# Design review: a nanobody against dynein light chain roadblock-type 2

The target was dynein light chain roadblock-type 2 from Cyprinodon.

Target sequence: MDGVEETLKRIESNASVAGTIVLNSEGVPIRSSFDSGTSSRYGREVSEITALARSAVRDLDPQNDLQLLCIRFNKREIIIGAENNCLLIVFKNLPE

Starting nanobody, numbered sequentially rather than by an antibody scheme: EVQLVESGGGLVQAGGSLRLSCVASGIDVESAVIAWYRQPPGNERDWVATINVTLIKYADSVKGRFTVSRDNAKNTLYLQMNSLEPEDTATYYCWDFVHGIWGQGTLVTVSS

Structure prediction before any mutation:
């Protein structure tokens, strides 16, 4: 958790970051810049996509694991990374 | 349908103050992730401030002079602008992150 807190401080200092969500190992939001309903919905969706991405990576190289997932759409970007047994989800406004 | 409507813009002399309003419908401003942007004449839109559930962030150029606040009863976000300078002249927009919706904008002109 200490590493997550320091990482969040660094990330949230960036002007392009609209907010963050931290998911525990069970995919439950434990910290969020969003309301509880949005956090739960994003958490479920991100957990499902991340699980599929992990499966794909392990099919390509069974000795590896997914480190980072980036989803870019309509002037927004979602970056998903593992940090201390949590998933850290960063939501960004794209400059253009 | 989500809509944002800005108001409160106008002409003000340097050193003056204005308060802009962003009235929301279709979302609750209490829990929304909303940003203020501004577009100076002939230039790109610049980020001004963001409010989310946990914090409010400001661009360095406005920090200490501008303040964001919420009025949940009126479902309205405010941008209080103090110590206005001519470079603050711009059309000001609010933007909802979750839905990707811009308001129509309100013009602020700061004369020297």
């Amino acid at each position: 958790m200490d590493g997550v807190e320091e990482t969040l401080k660094r990330i949230e200092s960036n002007a392009s970051v609209a907010g963050t969500i931290v998911l525990n190992s069970e995919g439950v939001p434990i910290r969020s810049s969003f309301d509880s309903g949005t956090s739960s919905r994003y958490g479920r969706e991100v957990s499902e996509i991340t699980a599929l991405a992990r499966s794909a990576v392990r099919d390509l190289d069974p000795q590896n694991d997914l480190q980072l997932l980036c989803i870019r759409f309509n002037k927004r970007e979602i970056i998903i990374g593992a940090e201390n047994n949590c998933l850290l989800i960063v939501f960004k406004n794209l400059p253009e | 349908e989500v809509q944002l409507v800005e108001s409160g813009g106008g002409l003000v002399q340097a050193g003056g103050s204005l308060r802009l309003s962003c009235v929301a419908s279709g979302i609750d401003v209490e829990s929304a992730v909303i940003a203020w942007y501004r577009q100076p004449p002939g230039n790109e839109r610049d980020w001004v401030a963001t409010i989310n559930v946990t914090l409010i962030k400001y661009a360095d150029s406005v920090k200490g002079r501008f303040t964001v606040s919420r009025d949940n009863a009126k479902n309205t976000l405010y941008l209080q602008m103090n110590s206005l300078e001519p470079e603050d002249t711009a059309t000001y927009y609010c933007w909802d992150f979750v839905h990707g919706i811009w308001g129509q904008g309100t013009l602020v002109t700061v004369s020297s």

Binding was never measured; every structure and outcome here is a computed prediction.

## Step 1: Val33→Thr + Leu55→Phe + His99→Asn + Gly100→Asp

In a word, the prediction for Val33→Thr + Leu55→Phe + His99→Asn + Gly100→Asp against the starting design was "better". In the binder's CDR2, Leu55 had only grazed target Glu12, whereas Phe55 rested against both Glu12 and Gly19. In CDR3, His99 and Gly100 had brushed target Arg76; Asn99 made no lasting contact, but Asp100 formed a salt bridge with that arginine. Thr33 in CDR1, similar in shape to valine, stayed against target Ala18 and Phe34.

Elsewhere, binder Thr54 gained contact with target Arg31 and a hydrogen bond to target Ser33, while binder Val98 met target Thr38 and lost its backbone hydrogen bond to Arg76. The broader ring and the charge pair were plausible contributors, though neither was isolated. This variant became the reference, the design that subsequent mutations were made on and compared with.

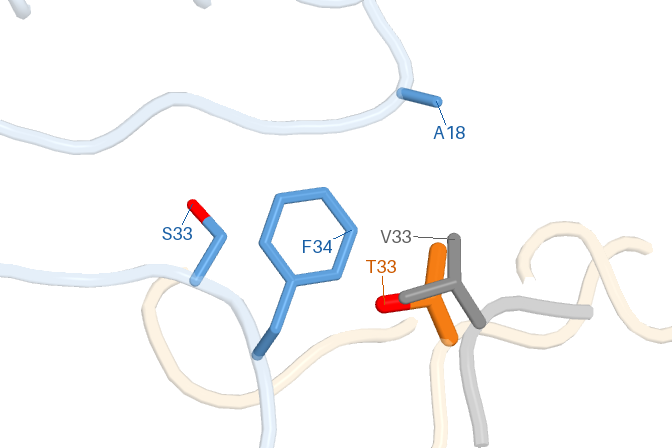
Val33→Thr beside target Ala18, Ser33 and Phe34, with the old side chain gray, the new one orange and target residues blue. Dashes in these pictures mark polar contacts in a single prediction; the description keeps to bonds found in a majority of the models.

## Step 2: Asn52→Gln + Val53→Leu + Thr54→Ser + Phe55→Lys

According to the prediction, Asn52→Gln + Val53→Leu + Thr54→Ser + Phe55→Lys bound far worse than the reference. The variant could not be placed reliably, so only the old contacts offered clues. Binder Asn52 had hydrogen-bonded to the backbone of target Ala18, and binder residues 52 to 54 had all lain against target Ser33. A longer glutamine may have overshot that bond, and lysine lacked the flat face that binder Phe55 had offered target Glu12 and Gly19. The reference was kept.

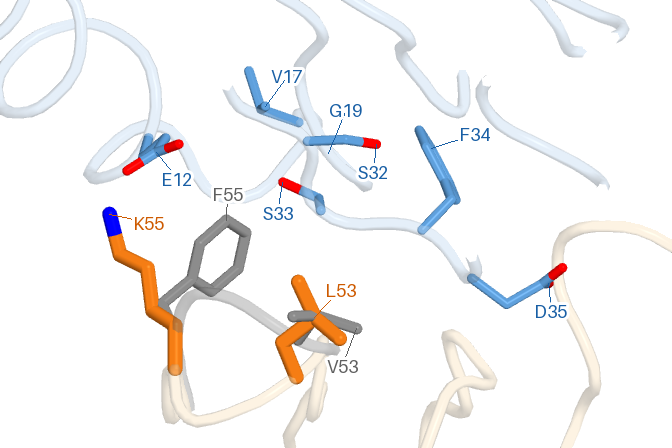
Val53→Leu and Phe55→Lys, superimposed on the earlier pose, near target Glu12, Gly19, Ser33 and Phe34.

## Step 3: Asn52→Met + Asp100→Arg

Set against the reference, Asn52→Met + Asp100→Arg was computed to be far worse. No dependable binding geometry emerged. Methionine lacked the amide with which binder Asn52 had bonded to the backbone of target Ala18, and arginine put a positive charge where binder Asp100 had paired with target Arg76. Either the missing bond or charge repulsion could have been responsible, and both mutations were dropped.

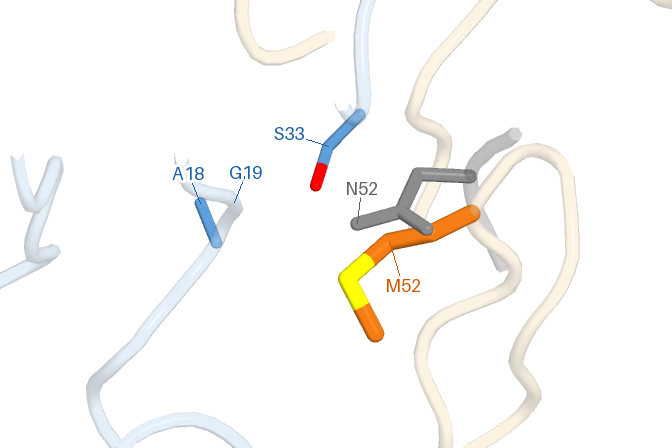
Asn52→Met, overlaid on the earlier pose, with target Ala18, Gly19 and Ser33.

## Step 4: Thr50→Asp + Phe97→Gln

Thr50→Asp + Phe97→Gln was expected to weaken the complex greatly. Binder Phe97 had nestled among target Ala18, Phe34, Arg76, Phe91 and Asn93, and a polar glutamine was probably a poor match for the nonpolar parts of that patch. Binder Thr50 had only skimmed target Ala18, but aspartate there may have added an unpartnered charge. The variant's position on the target was uncertain, and the reference stood.

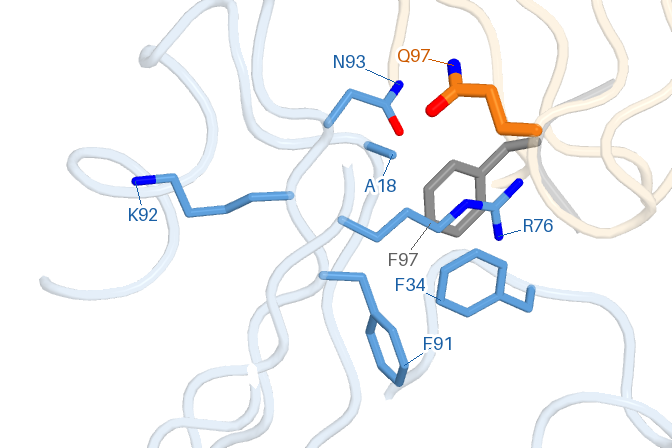
Phe97→Gln, placed on the earlier pose, among target Ala18, Phe34, Arg76, Phe91 and Asn93.

## Step 5: Val53→Lys + Trp95→Leu

With Val53→Lys + Trp95→Leu, predicted binding deteriorated sharply relative to the reference. Binder Val53 had shared a backbone-to-backbone hydrogen bond with target Ser33 and leaned on Ser33 and Phe34, while binder Trp95 had rested on target Asn93. Lysine could in principle keep the backbone bond, but its charge may have sat badly near Phe34, and leucine may have fallen short of Asn93. There was no trustworthy pose to check either idea, and neither mutation was retained.

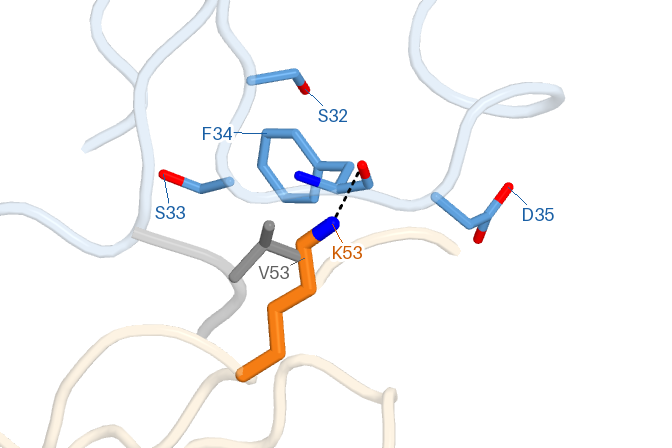
Val53→Lys alongside target Ser32, Ser33, Phe34 and Asp35.

## Step 6: Ser31→Thr + Val53→Leu

The computed verdict on Ser31→Thr + Val53→Leu came down to one word: better. Both positions kept their partners. Binder Thr31 lay against target Asp35, and binder Leu53 held the backbone bond to target Ser33 along with the packing against Ser33 and Phe34. Binder Asp100 also added packing to its salt bridge with target Arg76. Each new side chain was one carbon larger and may have filled its space more snugly, though the contacts did not show which mattered. The pair entered the reference.

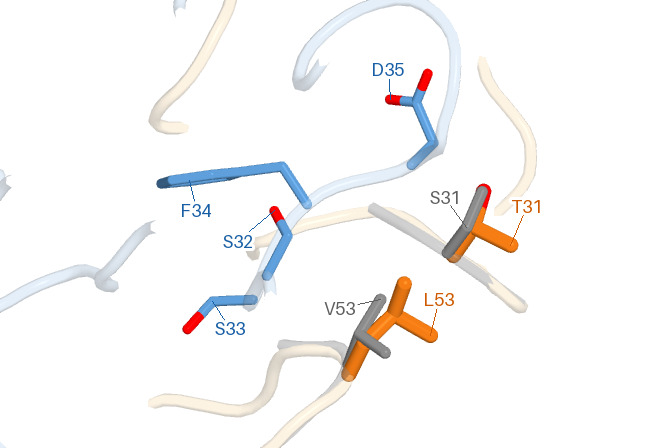
Ser31→Thr and Val53→Leu beside target Ser32, Ser33, Phe34 and Asp35.

## Step 7: Thr33→Asn + Phe97→Leu

The prediction had Thr33→Asn + Phe97→Leu binding much less well than the reference. Binder Thr33 and Phe97 had both touched target Ala18 and Phe34, so the same patch was disturbed from two loops. Asparagine gave up threonine's methyl group, and leucine, although hydrophobic, offered less surface than an aromatic ring. Poorer packing was a reasonable inference, but the variant found no reliable placement and was set aside.

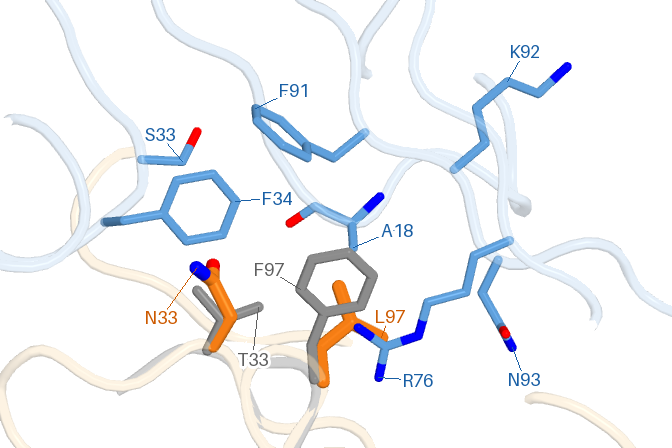
Thr33→Asn and Phe97→Leu, superimposed on the earlier pose, near target Ala18, Phe34, Arg76 and Phe91.

## Step 8: Thr33→Asn + Val98→Ile

Compared with the reference, Thr33→Asn + Val98→Ile was modelled as far worse. Its pose was unresolved. Binder Val98 had sat against target Phe34 and the helical Thr38, where isoleucine's extra carbon may have caused crowding. The recurrence of Thr33→Asn cast suspicion on a more polar side chain beside target Ala18 and Phe34, although it had company both times. The reference did not change.

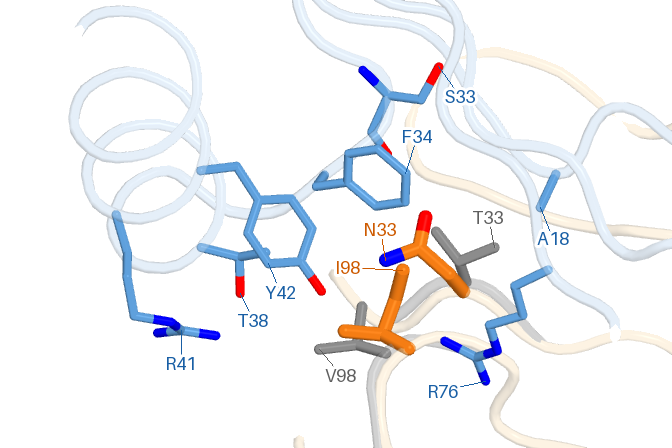
Thr33→Asn and Val98→Ile, overlaid on the earlier pose, with target Ala18, Phe34, Thr38 and Tyr42.

## Step 9: Thr54→Gln + Phe55→Asn + Lys57→Asn + Val98→Tyr

Thr54→Gln + Phe55→Asn + Lys57→Asn + Val98→Tyr was expected to leave the complex much weaker. Binder Lys57 had donated hydrogen bonds to the backbone of target Glu12, Asn14 and Val17, which a short asparagine probably could not reach. Binder Thr54 had engaged target Arg31 and Ser33, and binder Phe55 had covered target Glu12 and Gly19, so much of the CDR2 surface changed at once. Tyrosine also added bulk near target Phe34 and Thr38. No credible pose resulted, and nothing was carried forward.

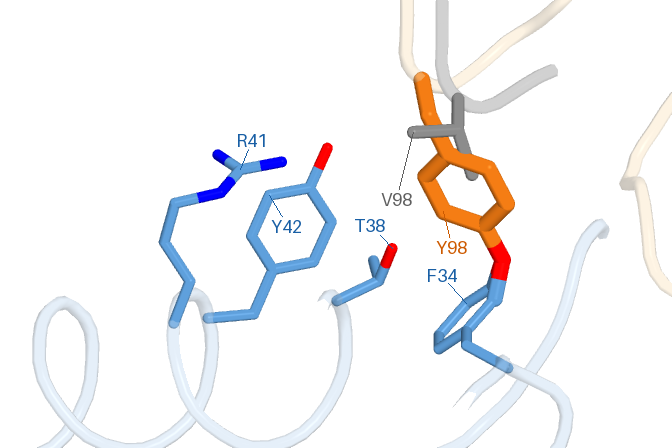
Val98→Tyr near target Phe34, Thr38, Arg41 and Tyr42.

## Step 10: Phe55→Leu + Asp96→Tyr + Val98→Ile + Asp100→Tyr

For Phe55→Leu + Asp96→Tyr + Val98→Ile + Asp100→Tyr, modelled binding fell far below that of the reference. The set removed the ring lying against target Glu12 and Gly19 and the charge paired with target Arg76, and it enlarged the side chain beside target Thr38. Binder Asp96 had made no persistent target contact, though it might have helped shape CDR3. With the placement uncertain and the causes entangled, the reference remained.

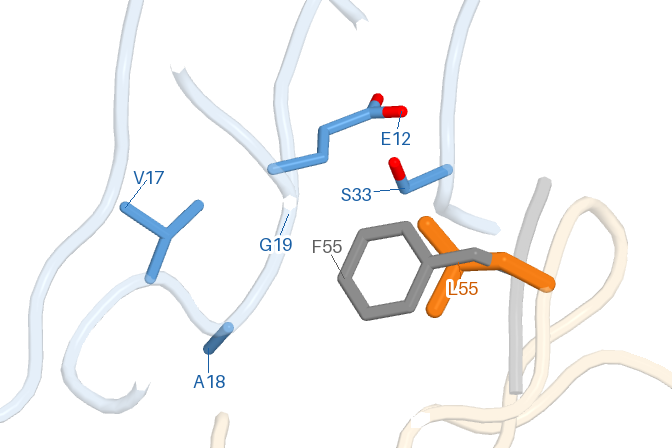
Phe55→Leu, placed on the earlier pose, near target Glu12, Val17, Ala18 and Gly19.

## Step 11: Leu53→Phe + Phe55→Asn + Lys57→Leu + Phe97→Tyr

Put briefly, the prediction for Leu53→Phe + Phe55→Asn + Lys57→Leu + Phe97→Tyr was "far worse". A leucine side chain could not supply binder Lys57's hydrogen bonds to the target backbone, and binder Asn55 had no ring to lay against target Gly19. The other mutations brought more bulk toward target Ser33 and a hydroxyl toward the patch around target Phe91. Without a convincing pose, and amid so many changes, tyrosine itself could not be judged. The whole set was dropped.

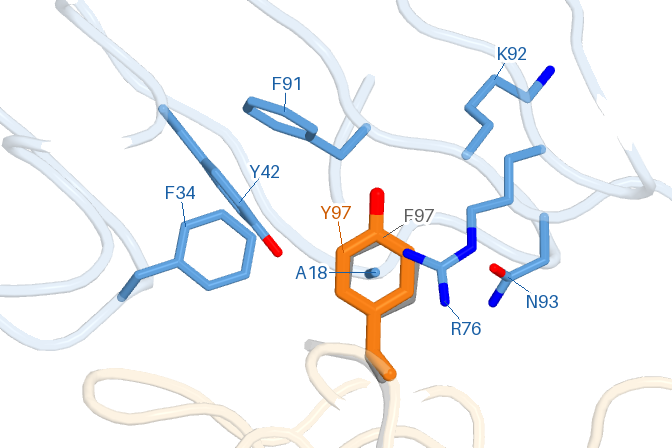
Phe97→Tyr among target Ala18, Phe34, Arg76, Phe91 and Asn93.

## Step 12: Leu53→Pro + Phe97→Leu + Val98→Ile + Asp100→Ala

As modelled, Leu53→Pro + Phe97→Leu + Val98→Ile + Asp100→Ala bound the target far more poorly than the reference. Proline has no backbone NH and constrains the chain, so it may have broken the backbone pairing between binder Leu53 and target Ser33. CDR3 meanwhile lost its ring against target Phe34 and Phe91 and its charge opposite target Arg76, and it gained bulk near target Thr38. The binding mode was undetermined, and the reference was retained.

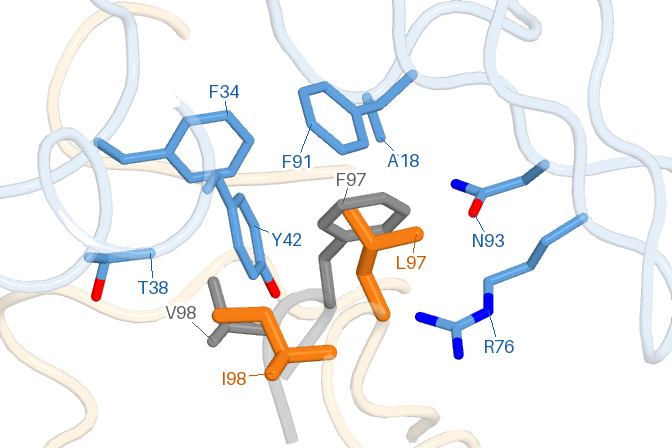
Phe97→Leu and Val98→Ile with target Phe34, Thr38, Arg76 and Phe91.

## Step 13: Asp28→Thr + Glu30→Ser

Against the reference, Asp28→Thr + Glu30→Ser was computed to be better. Neither of these binder CDR1 positions touched the target consistently before or after, and the only contact change was that binder Thr31 stopped resting on target Asp35. The contacts therefore did not explain the gain. Removing negative charge from a loop near that aspartate might have eased repulsion, but this was conjecture. Both mutations joined the reference.

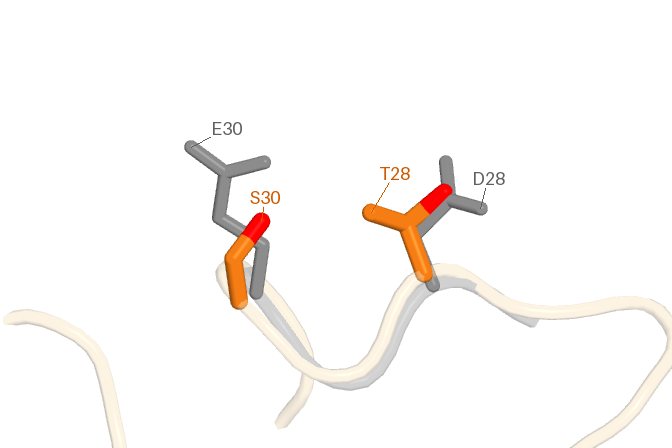
Asp28→Thr and Glu30→Ser, with no target residue near enough to be drawn.

## Step 14: Phe97→Gln

Phe97→Gln alone was expected to weaken the complex severely. The binder's ring had fitted against target Ala18, Phe34, Arg76 and Phe91, and with glutamine the nanobody could no longer be positioned with confidence. The backbone hydrogen bond to Arg76 remained chemically possible, so lost side-chain packing was the likelier cause. Unlike step 4, this showed that the mutation was enough by itself to produce the loss. The reference kept Phe97.

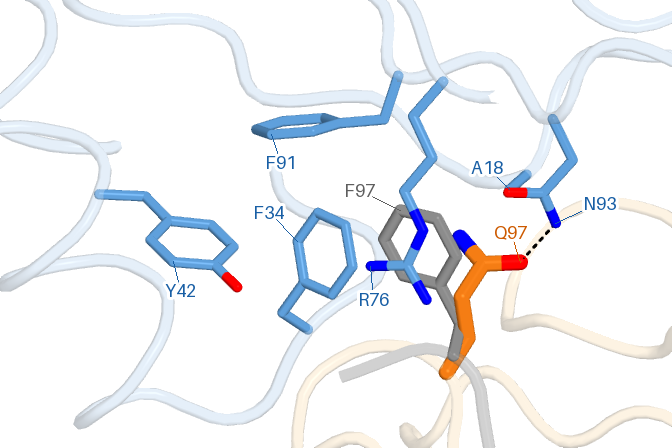
Phe97→Gln among target Ala18, Phe34, Tyr42, Arg76, Phe91 and Asn93.

## Step 15: Asn52→Asp + Leu53→Trp

With Asn52→Asp + Leu53→Trp, computed binding declined steeply from the reference. Aspartate resembles asparagine in shape, but its charged side chain cannot donate a hydrogen bond, which may have cost binder residue 52 its link to the backbone of target Ala18. Tryptophan may also have been too large for the spot beside target Ser33 and Phe34 that had accommodated valine and leucine. No dependable pose distinguished these explanations, and the pair was discarded.

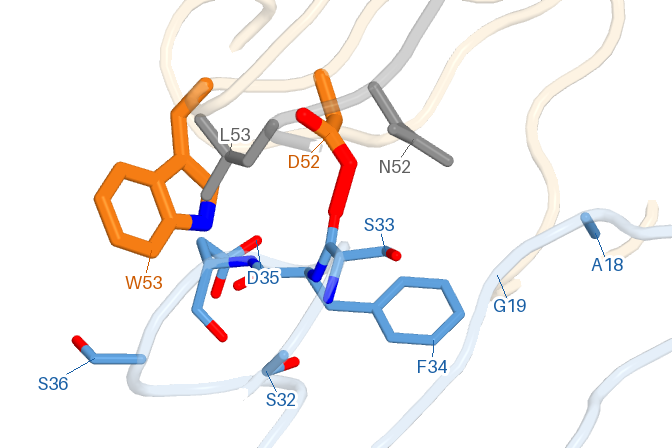
Asn52→Asp and Leu53→Trp near target Ala18, Gly19, Ser33, Phe34 and Asp35.

## Step 16: Asn52→Tyr + Trp95→Phe

In short, Asn52→Tyr + Trp95→Phe was predicted to be much worse. Tyrosine put a large ring where the compact binder Asn52 had fitted against target Ala18 and Ser33, and phenylalanine reduced the surface that binder Trp95 had offered target Asn93. The complex was again poorly defined, and the reference stood. Glutamine, methionine, aspartate and tyrosine at binder position 52 had all accompanied large losses, which suggested a need for a short amide, although none was tested alone.

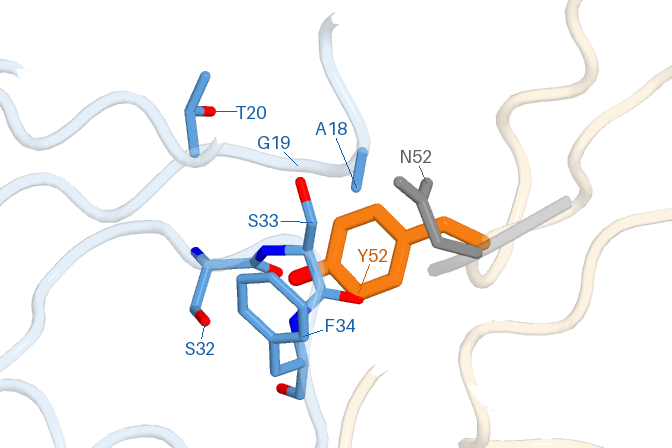
Asn52→Tyr, superimposed on the earlier pose, beside target Ala18, Gly19, Ser33 and Phe34.

## Step 17: Phe97→Trp

According to the prediction, the Phe97→Trp variant bound better than the reference. Binder Trp97 preserved the packing against target Ala18, Phe34, Arg76 and Phe91 and the backbone bond to Arg76, and it added a hydrogen bond to target Asn93. The indole apparently suited this site by combining a broad aromatic face with a polar NH, whereas glutamine had offered polarity without the ring. The gain came despite the loss of binder Asp100's salt bridge to target Arg76. Trp97 entered the reference.

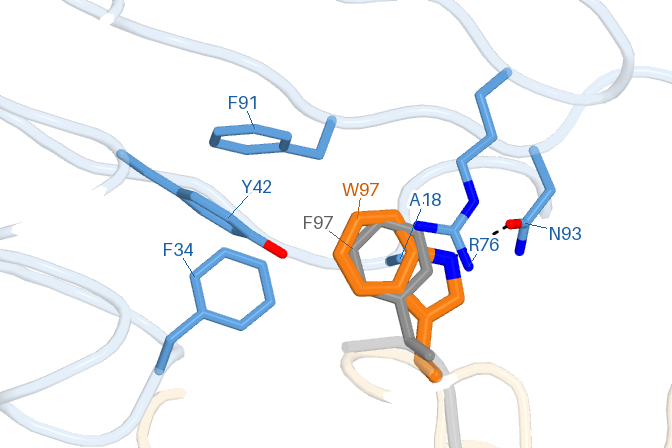
Phe97→Trp among target Ala18, Phe34, Tyr42, Arg76, Phe91 and Asn93.

## Step 18: Lys57→Thr

Next to the reference, Lys57→Thr was modelled as far worse. Binder Lys57 had hydrogen-bonded to the backbone of target Glu12, Asn14 and Val17 and lain against target Ala15; threonine merely brushed Glu12 and Val17. Lysine's length and terminal ammonium group were probably needed to reach those backbone carbonyls.

The effect spread along CDR2: binder Leu53 left target Phe34, and binder Thr54 lost a hydrogen bond to target Glu12 and its contact with target Arg31. Binder Thr33 regained target Ala18 and binder Asp100 recovered its salt bridge to target Arg76, but these did not compensate. Lys57 was kept.

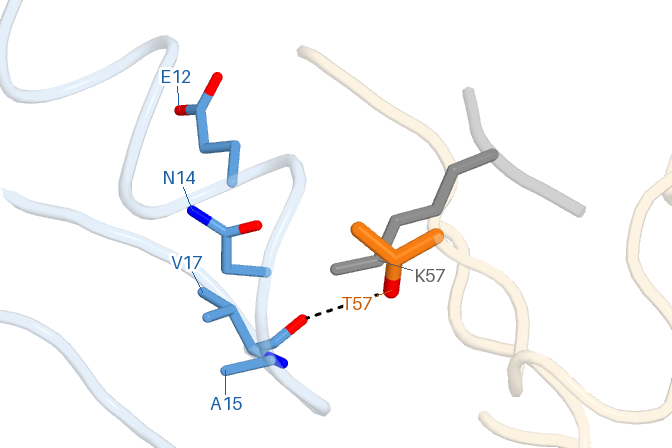
Lys57→Thr beside target Glu12, Asn14, Ala15 and Val17.

## The resulting design

The best design came from step 17 and carried Asp28→Thr + Glu30→Ser + Ser31→Thr + Val33→Thr + Val53→Leu + Leu55→Phe + Phe97→Trp + His99→Asn + Gly100→Asp. It was predicted to be far better than the start, with a confidently modelled interface.

Final sequence: EVQLVESGGGLVQAGGSLRLSCVASGITVSTATIAWYRQPPGNERDWVATINLTFIKYADSVKGRFTVSRDNAKNTLYLQMNSLEPEDTATYYCWDWVNDIWGQGTLVTVSS

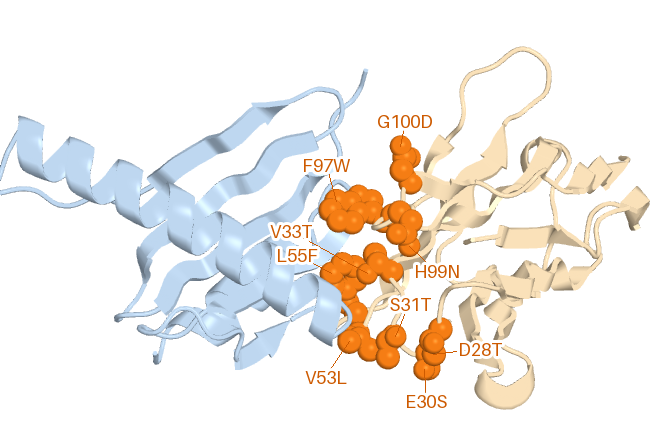
The whole final complex, with the target pale blue, the binder pale orange and side chains that differ from the start as orange spheres.

## What the target wanted from a binder

The clearest evidence came from single mutations. The predictions favored a large aromatic residue at binder position 97, with tryptophan the best tried, covering target Ala18, Phe34, Arg76 and Phe91 and bonding to Asn93. At binder position 57 they favored lysine, a long, positively charged donor reaching the backbone of target Glu12, Asn14 and Val17.

With less certainty, they favored a binder CDR2 with the short amide of Asn52 at target Ala18, the aliphatic Leu53 and hydroxyl-bearing Thr54 at target Ser33, and the ring of Phe55 over target Glu12 and Gly19. The binder's compact Thr33 and Val98 flanked target Phe34, while its Thr31, Trp47 and Trp95 met target Asp35, Ala15 and Asn93, respectively. Neutral residues at binder positions 28 and 30 were favored as a pair, and the salt bridge to target Arg76 appeared dispensable.

The predictions argued most directly against glutamine at binder position 97 and threonine at 57. On the weaker evidence of combined mutations, they also discouraged replacing the binder's Asn52, Phe55 or Trp95, enlarging its Val98, or introducing asparagine at 33, leucine at 97, or a charged, aromatic or proline residue at 53.